Biochemist: The target is a GyrI-like small molecule binding domain-containing protein from Chitinophagaceae.

Target sequence: MNYKRIPYAKFLILPLIITISACNNAGDIKTNGKIKSDTVVKTAIKREEPAITKKAPVINITDTISIKQIVLCIKDSAKTSDRIANKLGQIYGVKLAAIIKKNKLKITGVPMAWYKSQKAPFFFEAGLPIDKKPARLPSGTSIKQIGQDSVVVAHFYGPYDLTGQAYTALQDWMKDHKKKAIQPPYEVYVDDPMDKNGKLKDPYKVRTDIIFTWR

Starting nanobody, numbered sequentially along the chain: QVQLQESGGGLVQTGGSLRLSCKASGRDFGLYAMAWSRQAPGKQREFVASIRWIDDKTYYSGSVKGRFTVSRDNAKETVYLQMNDLKPEDSAVYYCAAVNFLSAYSGSGEYNYWGRGTQVTVSS

The predicted pose of the binder on its target:
Amino acid sequence: MNYKRIPYAKFLILPLIITISACNNAGDIKTNGKIKSDTVVKTAIKREEPAITKKAPVINITDTISIKQIVLCIKDSAKTSDRIANKLGQIYGVKLAAIIKKNKLKITGVPMAWYKSQKAPFFFEAGLPIDKKPARLPSGTSIKQIGQDSVVVAHFYGPYDLTGQAYTALQDWMKDHKKKAIQPPYEVYVDDPMDKNGKLKDPYKVRTDIIFTWR
Amino acid sequence: QVQLQESGGGLVQTGGSLRLSCKASGRDFGLYAMAWSRQAPGKQREFVASIRWIDDKTYYSGSVKGRFTVSRDNAKETVYLQMNDLKPEDSAVYYCAAVNFLSAYSGSGEYNYWGRGTQVTVSS
């Protein structure tokens, strides 16, 4: 069904190109450097409005059957949510990339992550779809074989920090349909957030799938 | 805190070559992509080349394609720019930039980190 359309497996993870034709970052970085961080910490009591001007994300809920994938994963943990991004980048771009190359595997899809907890400390598995199950499991990895499971999918379009609304929508769907999750939810980073010119896309045009598996 | 440090700039004659490098330093640095941009006096900063960390996919602006090669050290968060057949119009401050995973999905419109730049001057 719709999940057959997720085979961005046609090509590797995220496209391509980066252009930073107009990003004026050097001045901003220096301006934000050392002085701002100390001052901001002391005034943190008067907090910034969270997501004050952000539009509501677009969330489309679909139930379907997952397609088969073999996913090579590394488990990790983080004490805080801001550390998760760094750990995912190290897993996908360094650890898994090296293991896949060494074992002559091919990446067949976009990055994926399973989250066992939604609050600190965070435990998660970060994975990349691969073309075949290795005869011997590479050290420090695990294999997830997914597919042919009943799933409910939130197609999420918006800034990633608003994904909590998709989790809520999925939880409400599960309750309304009297379904029980049988696995940790997972995220599929479907769209490349960067265009061919190196500019970040409008996040409301970047799709992330959030998936609950039920029975 | 993560910092980017460019090196390898300098003065070179037309037709010559230079190799720039950019090293990311700091703990728990997790990249999605690194890029090179440049800015000549009186001009806007322009994209030069980029590399995606997960699969080493590379991209080039039309003005440097075929002359420049971007690459990275697989074991370290370091990117290189090999610049061959340099021309006077390649003279600029070259900046390295990087973006972390997930931060790219927050839609700030900017890379997370920028270097201070390194000057490349190509003489006639």
């Amino acid at each position: 069904m719709n999940y057959k359309r997720i085979p961005y497996a046609k090509f590797l993870i995220l496209p391509l190109i980066i252009t930073i034709s107009a990003c004026n970052n050097a001045g901003d970085i220096k301006t934000n450097g050392k002085i701002k961080s100390d001052t901001v910490v002391k005034t943190a009591i008067k907090r910034e409005e969270p997501a004050i001007t952000k539009k509501a994300p677009v969330i489309n809920i679909t139930d379907t059957i997952s397609i088969k994938q073999i996913v090579l994963c590394i488990k990790d943990s983080a004490k805080t949510s801001d550390r998760i991004a760094n750990k995912l980048g190290q897993i996908y771009g360094v650890k898994l990339a090296a293991i896949i190359k060494k074992n002559k595997l091919k990446i067949t899809g976009v990055p994926m992550a399973w989250y066992k907890s939604q609050k600190a400390p965070f435990f998660f598995e970060a994975g990349l779809p691969i073309d075949k199950k290795p005869a011997r499991l590479p050290s420090g990895t695990s294999i997830k074989q997914i597919g042919q499971d009943s799933v409910v999918v939130a197609h999420f379009y918006g800034p990633y920090d608003l994904t909590g609304q998709a989790y809520t929508a999925l939880q409400d769907w599960m309750k309304d349909h009297k379904k029980k999750a049988i696995q940790p939810p997972y995220e599929v980073y479907v769209d490349d957030p960067m265009d061919k010119n190196g500019k970040l896309k409008d996040p409301y045009k970047v799709r992330t799938d959030i998936i609950f598996t039920w029975r | 805190q993560v910092q980017l440090q460019e090196s390898g700039g300098g003065l070179v004659q037309t037709g010559g070559s230079l190799r720039l490098s950019c090293k990311a330093s700091g703990r728990d640095f997790g990249l999605y992509a690194m890029a090179w941009s440049r800015q000549a006096p009186g001009k806007q900063r322009e994209f030069v080349a980029s590399i995606r960390w997960i699969d080493d996919k590379t991209y080039y602006s039309g003005s440097v394609k075929g002359r420049f090669t971007v690459s990275r050290d697989n074991a370290k968060e370091t990117v290189y720019l090999q610049m061959n057949d340099l021309k006077p119009e390649d003279s600029a401050v070259y900046y390295c930039a990087a973006v972390n995973f997930l931060s790219a999905y927050s839609g700030s419109g900017e890379y997370n980190y920028w270097g201070r730049g390194t000057q490349v001057t190509v003489s006639s």

Structural biologist: All the structures and effects we discuss are computed predictions, with no binding measurements behind them.

Biochemist: What happens with Phe29 to Ser, in the binder's CDR1?

Structural biologist: It is predicted to be harmless, with no real gain, so the starting design stays. Phe29 only grazes the target's Asn86 and Gln90, and serine still brushes Gln90. The ring seems to contribute little here.

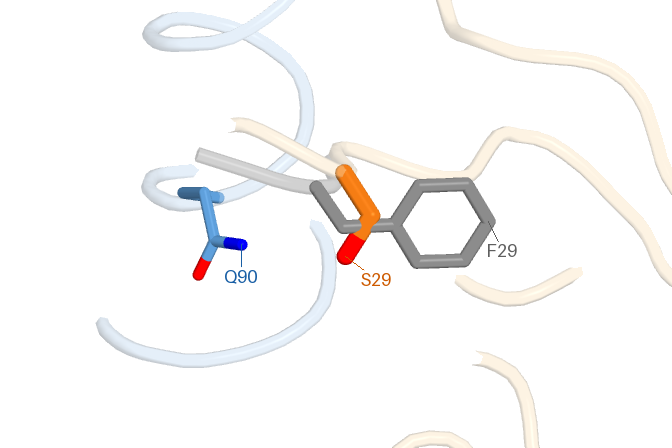
Phe29 to Ser near the target's Gln90, with the old side chain gray, the new one orange and target residues blue. Each close-up shows one of several predicted models, with close polar atoms joined by dashes; the discussion ignores those that don't recur across predictions.

Biochemist: And Ala33 to Tyr, also in CDR1?

Structural biologist: That candidate is superior by the score and becomes the best design so far. Alanine has no steady contact, whereas tyrosine reaches a target loop, hydrogen bonding to Asp192 and resting against it and Met194. The pose shifts: the binder's Tyr32 gives up its contacts with those two residues, and its Tyr105 gains a hydrogen bond to the backbone of the target's Asp191. Tyrosine probably suits this loop by offering both a hydroxyl for the carboxylate and a ring for the methionine.

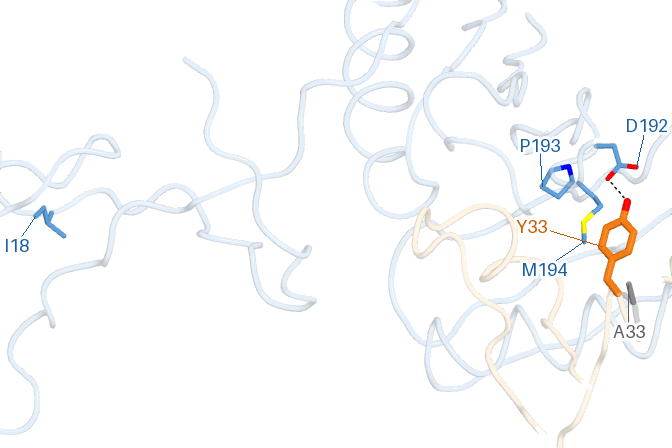
Ala33 to Tyr, with the target's Asp192, Pro193 and Met194.

Biochemist: With Tyr33 in place, what about Trp53 to Ala in CDR2?

Structural biologist: The mutation is predicted to be helpful, and we carry it forward. Alanine lies against the target's Gly93 just as tryptophan does. As the binder resettles, its Tyr33 gains contact with the target's Pro193, while its Ile54 leaves the target's Tyr92. Removing bulk may allow better seating, though the contacts alone don't establish that.

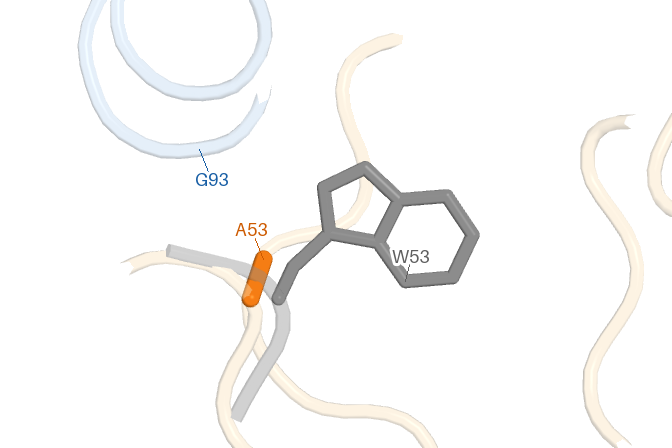
Trp53 to Ala beside the target's Gly93, with the old binder overlaid on the new pose.

Biochemist: Suppose we combine Asp28 to Phe and Tyr33 to Arg in CDR1.

Structural biologist: The pair is inferior by the score to the best design so far. Asp28 forms a salt bridge with the target's Arg83, while phenylalanine merely skims the target's Gln90. Arg33 makes a salt bridge with the target's Asp192 and keeps Met194, but loses Pro193. In the shifted pose, the binder's Tyr32 regains its bond to Asp192 and its Tyr59 leaves the target's Asp195. Either mutation could be responsible.

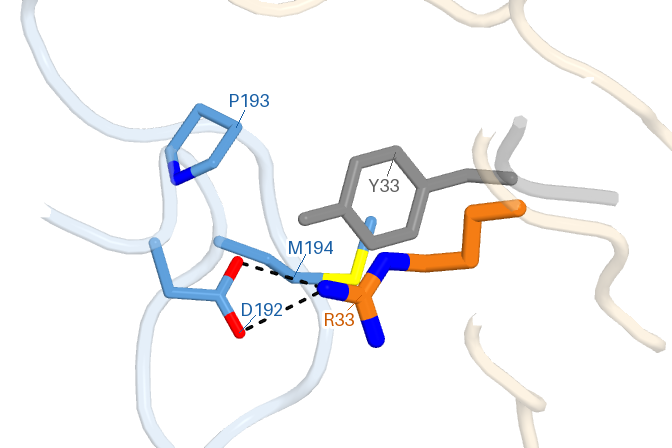
Tyr33 to Arg, with the target's Asp192, Pro193 and Met194.

Biochemist: How does Ser103 to Gly fare in CDR3?

Structural biologist: It is predicted to be harmless, but brings no advantage and isn't kept. Neither residue has a steady contact with the target, which probably explains the indifference. Elsewhere, the binder's Arg52 gains some packing with the target's Asp192.

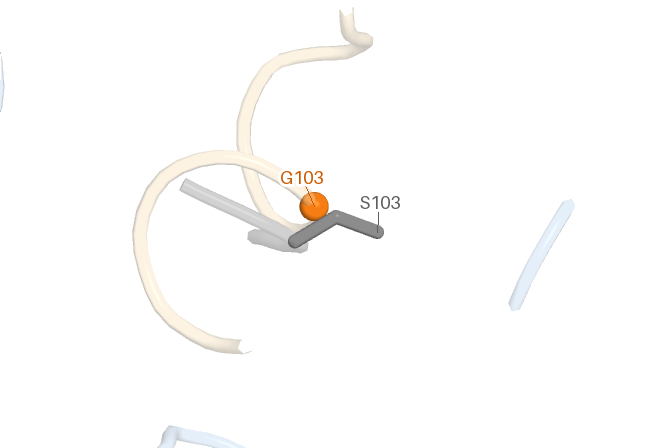
Ser103 to Gly, with no target residue near enough to be drawn.

Biochemist: And Ser108 to Gly, further along that loop?

Structural biologist: By the score it is level with the best design so far, which stays. The pose moves, but neither serine nor glycine engages the target consistently, so the hydroxyl appears dispensable.

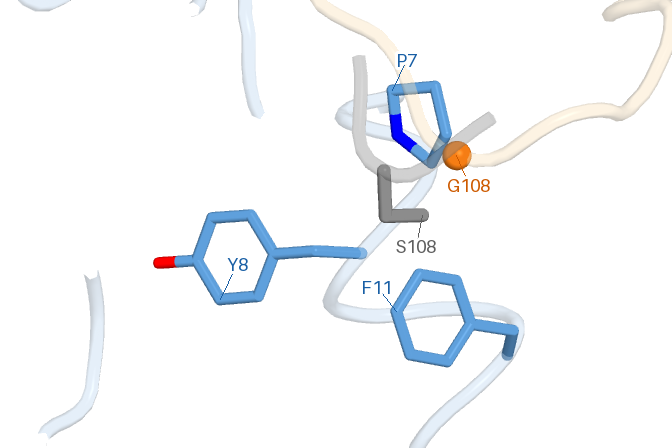
Ser108 to Gly, with the target's Pro7, Tyr8 and Phe11.

Biochemist: What about Asp28 to Arg together with Tyr33 to Leu?

Structural biologist: Together they are predicted to be harmful. Arg28 puts a positive charge near the target's Arg83, replacing a salt bridge with likely repulsion. Leu33 still touches the target's Met194, but cannot hydrogen bond to Asp192 and loses Pro193. The pose shifts too, and among other changes the binder's Asn100 loses its hydrogen bond to the target's Asn86, while its Gly30 gains one. Both mutations remove plausible anchors, so I can't divide the blame.

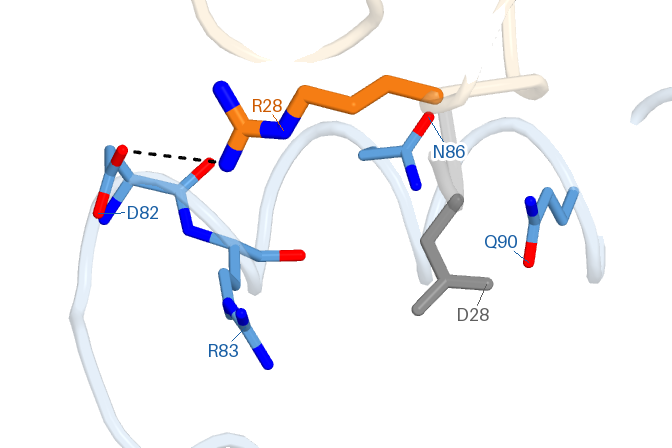
Asp28 to Arg, with the target's Asp82, Arg83, Asn86 and Gln90.

Biochemist: In CDR3, what does Phe101 to Leu do?

Structural biologist: It leaves the candidate inferior by the score, so phenylalanine stays. The ring nestles among the target's Leu88, Tyr92, Pro111 and Tyr189. Leucine keeps the other contacts but misses Pro111. I infer that this hydrophobic patch needs the reach and flat face of the larger side chain.

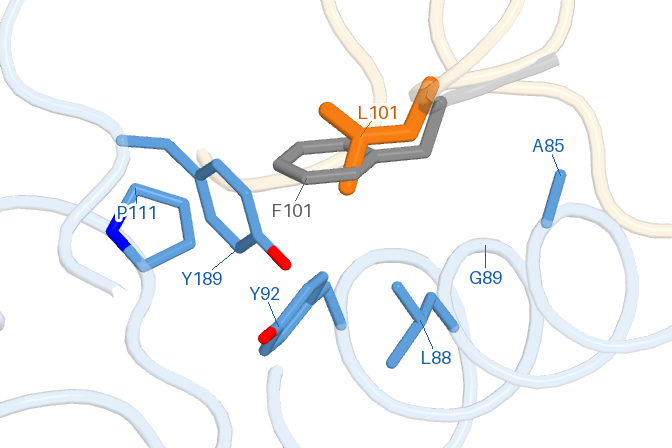
Phe101 to Leu, with the target's Leu88, Tyr92, Pro111 and Tyr189.

Biochemist: And reversing a charge in CDR2, with Arg52 to Asp?

Structural biologist: That is predicted to be harmful. Arg52 forms a salt bridge with the target's Asp192, whereas aspartate finds no steady partner and would bring negative charge toward an acidic residue. The pose changes, and the binder's framework Arg72 loses its hydrogen bond to the backbone of the target's Gly93. New packing against the target's Tyr92 and Tyr160 apparently doesn't compensate.

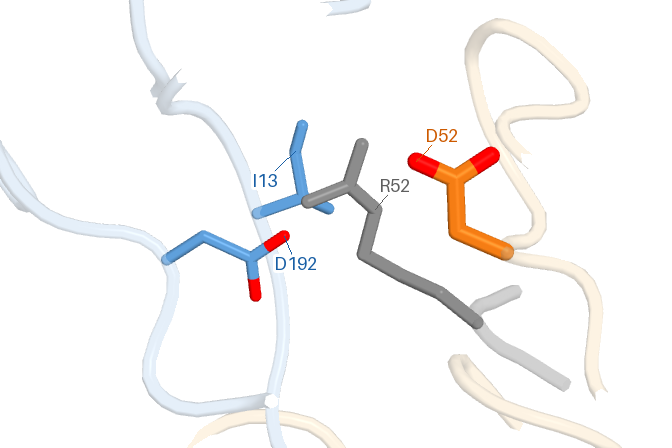
Arg52 to Asp, with the target's Ile13 and Asp192.

Biochemist: What if Tyr33 goes back to Ala?

Structural biologist: The candidate is far inferior by the score, and no reliable binding arrangement emerges. The mutation removes the ring and hydroxyl that engage the target's Asp192, Pro193 and Met194. The starting design has Ala33 too, but alongside Trp53, which suggests that the binder depends more on Tyr33 once that tryptophan is gone.

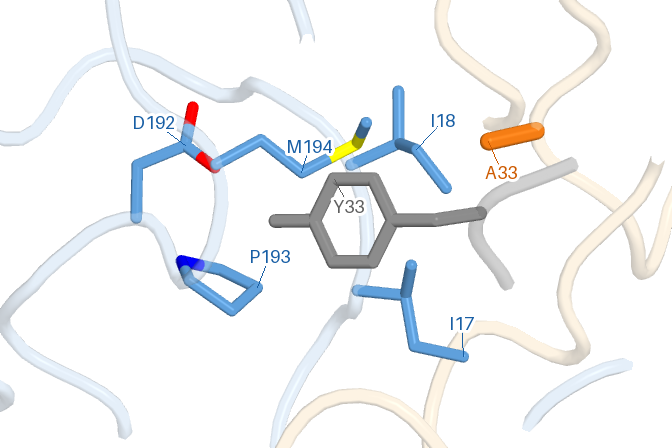
Tyr33 to Ala, with the target's Asp192, Pro193 and Met194.

Biochemist: How about Gly30 to Ile in CDR1?

Structural biologist: It is predicted to be very harmful, with the binder's placement left uncertain. Gly30 sits lightly against a target helix, at Ala85, Asn86, Gly89 and Gln90. There may be no room for a branched side chain, or the loop may need glycine's flexibility. Without a trustworthy pose, I can't say which.

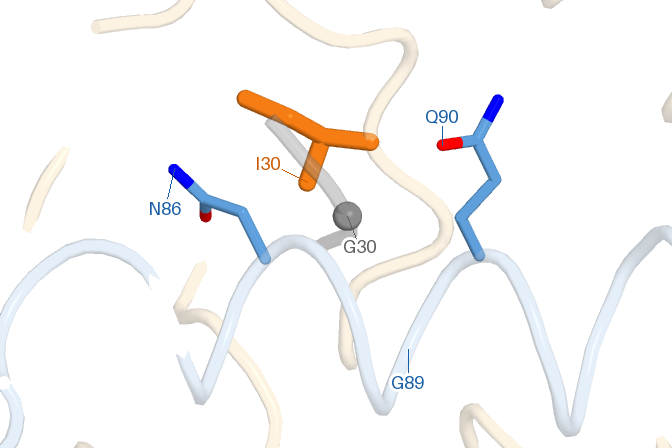
Gly30 to Ile, with the target's Asn86, Gly89 and Gln90.

Biochemist: What comes of Phe29 to Ser paired with Ser50 to Gln in CDR2?

Structural biologist: This candidate is superior by the score, and both mutations enter the best design so far. Ser50 hardly reaches the target's Met194 and Gly198, but the longer glutamine hydrogen bonds to the backbone of Asp195. Position 29 trades a backbone hydrogen bond with the target's Gln90 for glancing contacts. The pose adjusts, so the binder's Glu77 now bonds to Gln90, and its Tyr59 leaves Asp195. Ser29 alone makes no difference in the starting design, which points toward Gln50, but the background has changed and glutamine is never tested alone.

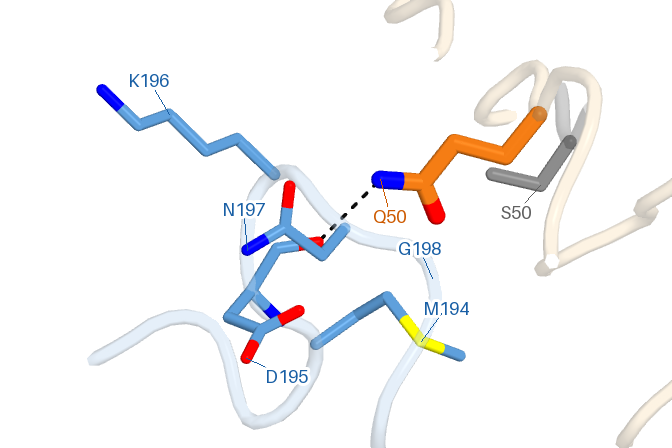
Ser50 to Gln, with the target loop from Met194 to Gly198.

Biochemist: From that design, what does Arg52 to Tyr give?

Structural biologist: A candidate that is inferior by the score. Tyrosine hydrogen bonds to the target's Asp192 and the backbone of Met194, and lies against both, while the binder's Tyr111 picks up the target's Gly198. Yet the salt bridge is gone. Since aspartate also does worse here, the positive charge probably matters more than added contacts.

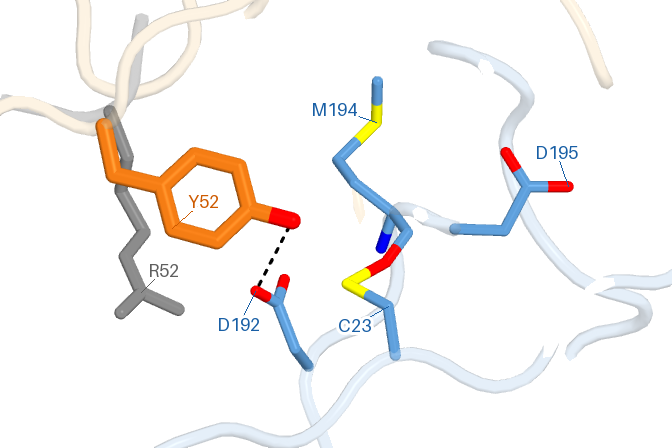
Arg52 to Tyr, with the target's Asp192, Met194 and Asp195.

Biochemist: And Tyr33 to Met with Gln50 to Val?

Structural biologist: The combination is predicted to be harmful, so neither is kept. Met33 retains the target's Met194 but loses Asp192 and Pro193. Val50 only brushes the target's Met194 and Gly198, with no bond to Asp195. The binder's Tyr32 and Ile54 gain some packing, but nonpolar side chains cannot replace the lost hydrogen bonds. That is a likely cause, though we can't separate the two mutations.

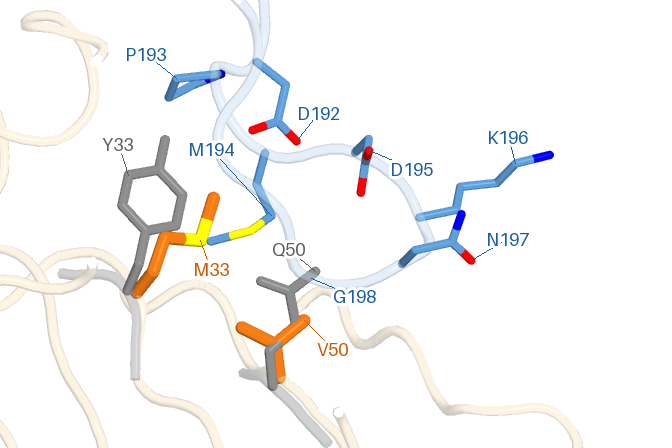
Tyr33 to Met and Gln50 to Val, along the target loop from Asp192 to Gly198.

Biochemist: What is the effect of Leu102 to Phe in CDR3?

Structural biologist: It is predicted to be harmless without being helpful, and leucine stays. Leucine contacts the target's Ile84, Ala85, Leu88, Tyr160 and Tyr189. Phenylalanine lets go of Leu88 and Tyr189, with mixed gains and losses elsewhere. This spot seems to accept either hydrophobic shape without rewarding extra size.

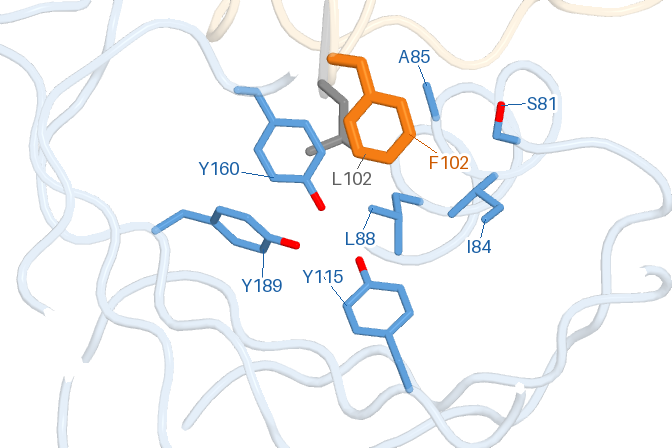
Leu102 to Phe, with the target's Ile84, Ala85, Leu88, Tyr160 and Tyr189.

Biochemist: And Tyr59 to Gln in CDR2?

Structural biologist: The candidate is superior by the score, so we keep it. Both side chains rest against the target's Lys196, and that contact doesn't explain the gain. Elsewhere, the binder's Gly109 forms a backbone hydrogen bond with the target's Leu200, and its Tyr32 and Ile54 meet the target's Pro193 and Tyr92. Other contacts lapse, including Tyr33 with Pro193 and the bond from the binder's Tyr105 to the target's Asp191. The benefit may be indirect.

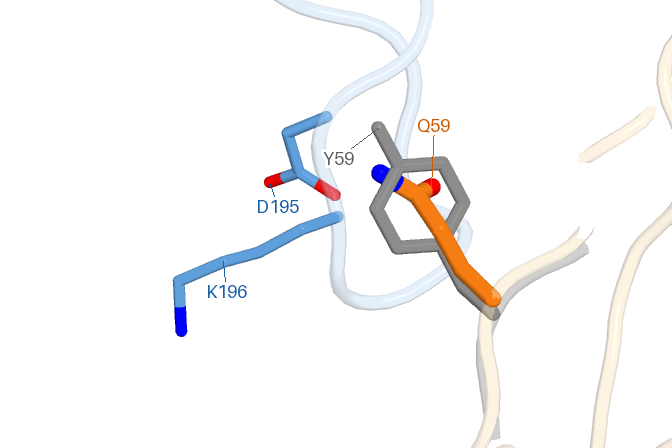
Tyr59 to Gln, with the target's Asp195 and Lys196.

Biochemist: Which design comes out best overall?

Structural biologist: That one, carrying Phe29 to Ser, Ala33 to Tyr, Ser50 to Gln, Trp53 to Ala and Tyr59 to Gln. It is far superior to the start by the score, and its interface is predicted with confidence.

Final sequence: QVQLQESGGGLVQTGGSLRLSCKASGRDSGLYYMAWSRQAPGKQREFVAQIRAIDDKTQYSGSVKGRFTVSRDNAKETVYLQMNDLKPEDSAVYYCAAVNFLSAYSGSGEYNYWGRGTQVTVSS

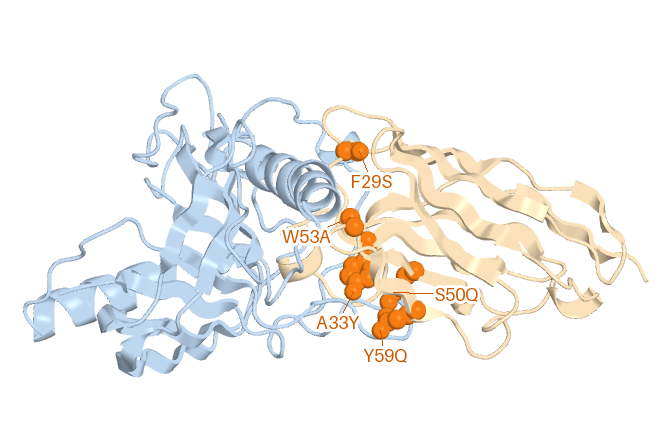
The final complex, with the target pale blue, the binder pale orange and side chains that differ from the start as orange spheres.

Biochemist: So what does this target want from a binder?

Structural biologist: The predictions favor a polar and aromatic grip on the target loop around Asp192: tyrosine at binder position 33, positively charged arginine at 52, and probably glutamine at 50 to reach the backbone. They also favor covering the hydrophobic patch around the target's Leu88, Tyr92 and Tyr189, with phenylalanine at 101 and leucine or phenylalanine at 102. The binder's Tyr105 and Arg72 hold further contacts, though neither is varied.

Alanine is preferred to tryptophan at 53, and glutamine to tyrosine at 59, while 29, 103 and 108 tolerate smaller residues. Aspartate at 28 looks worth keeping opposite the target's Arg83, although it only ever changes alongside position 33. The predictions argue against bulk at 30, trimming 33 or 101, and giving up the positive charge at 52, even in exchange for more contacts.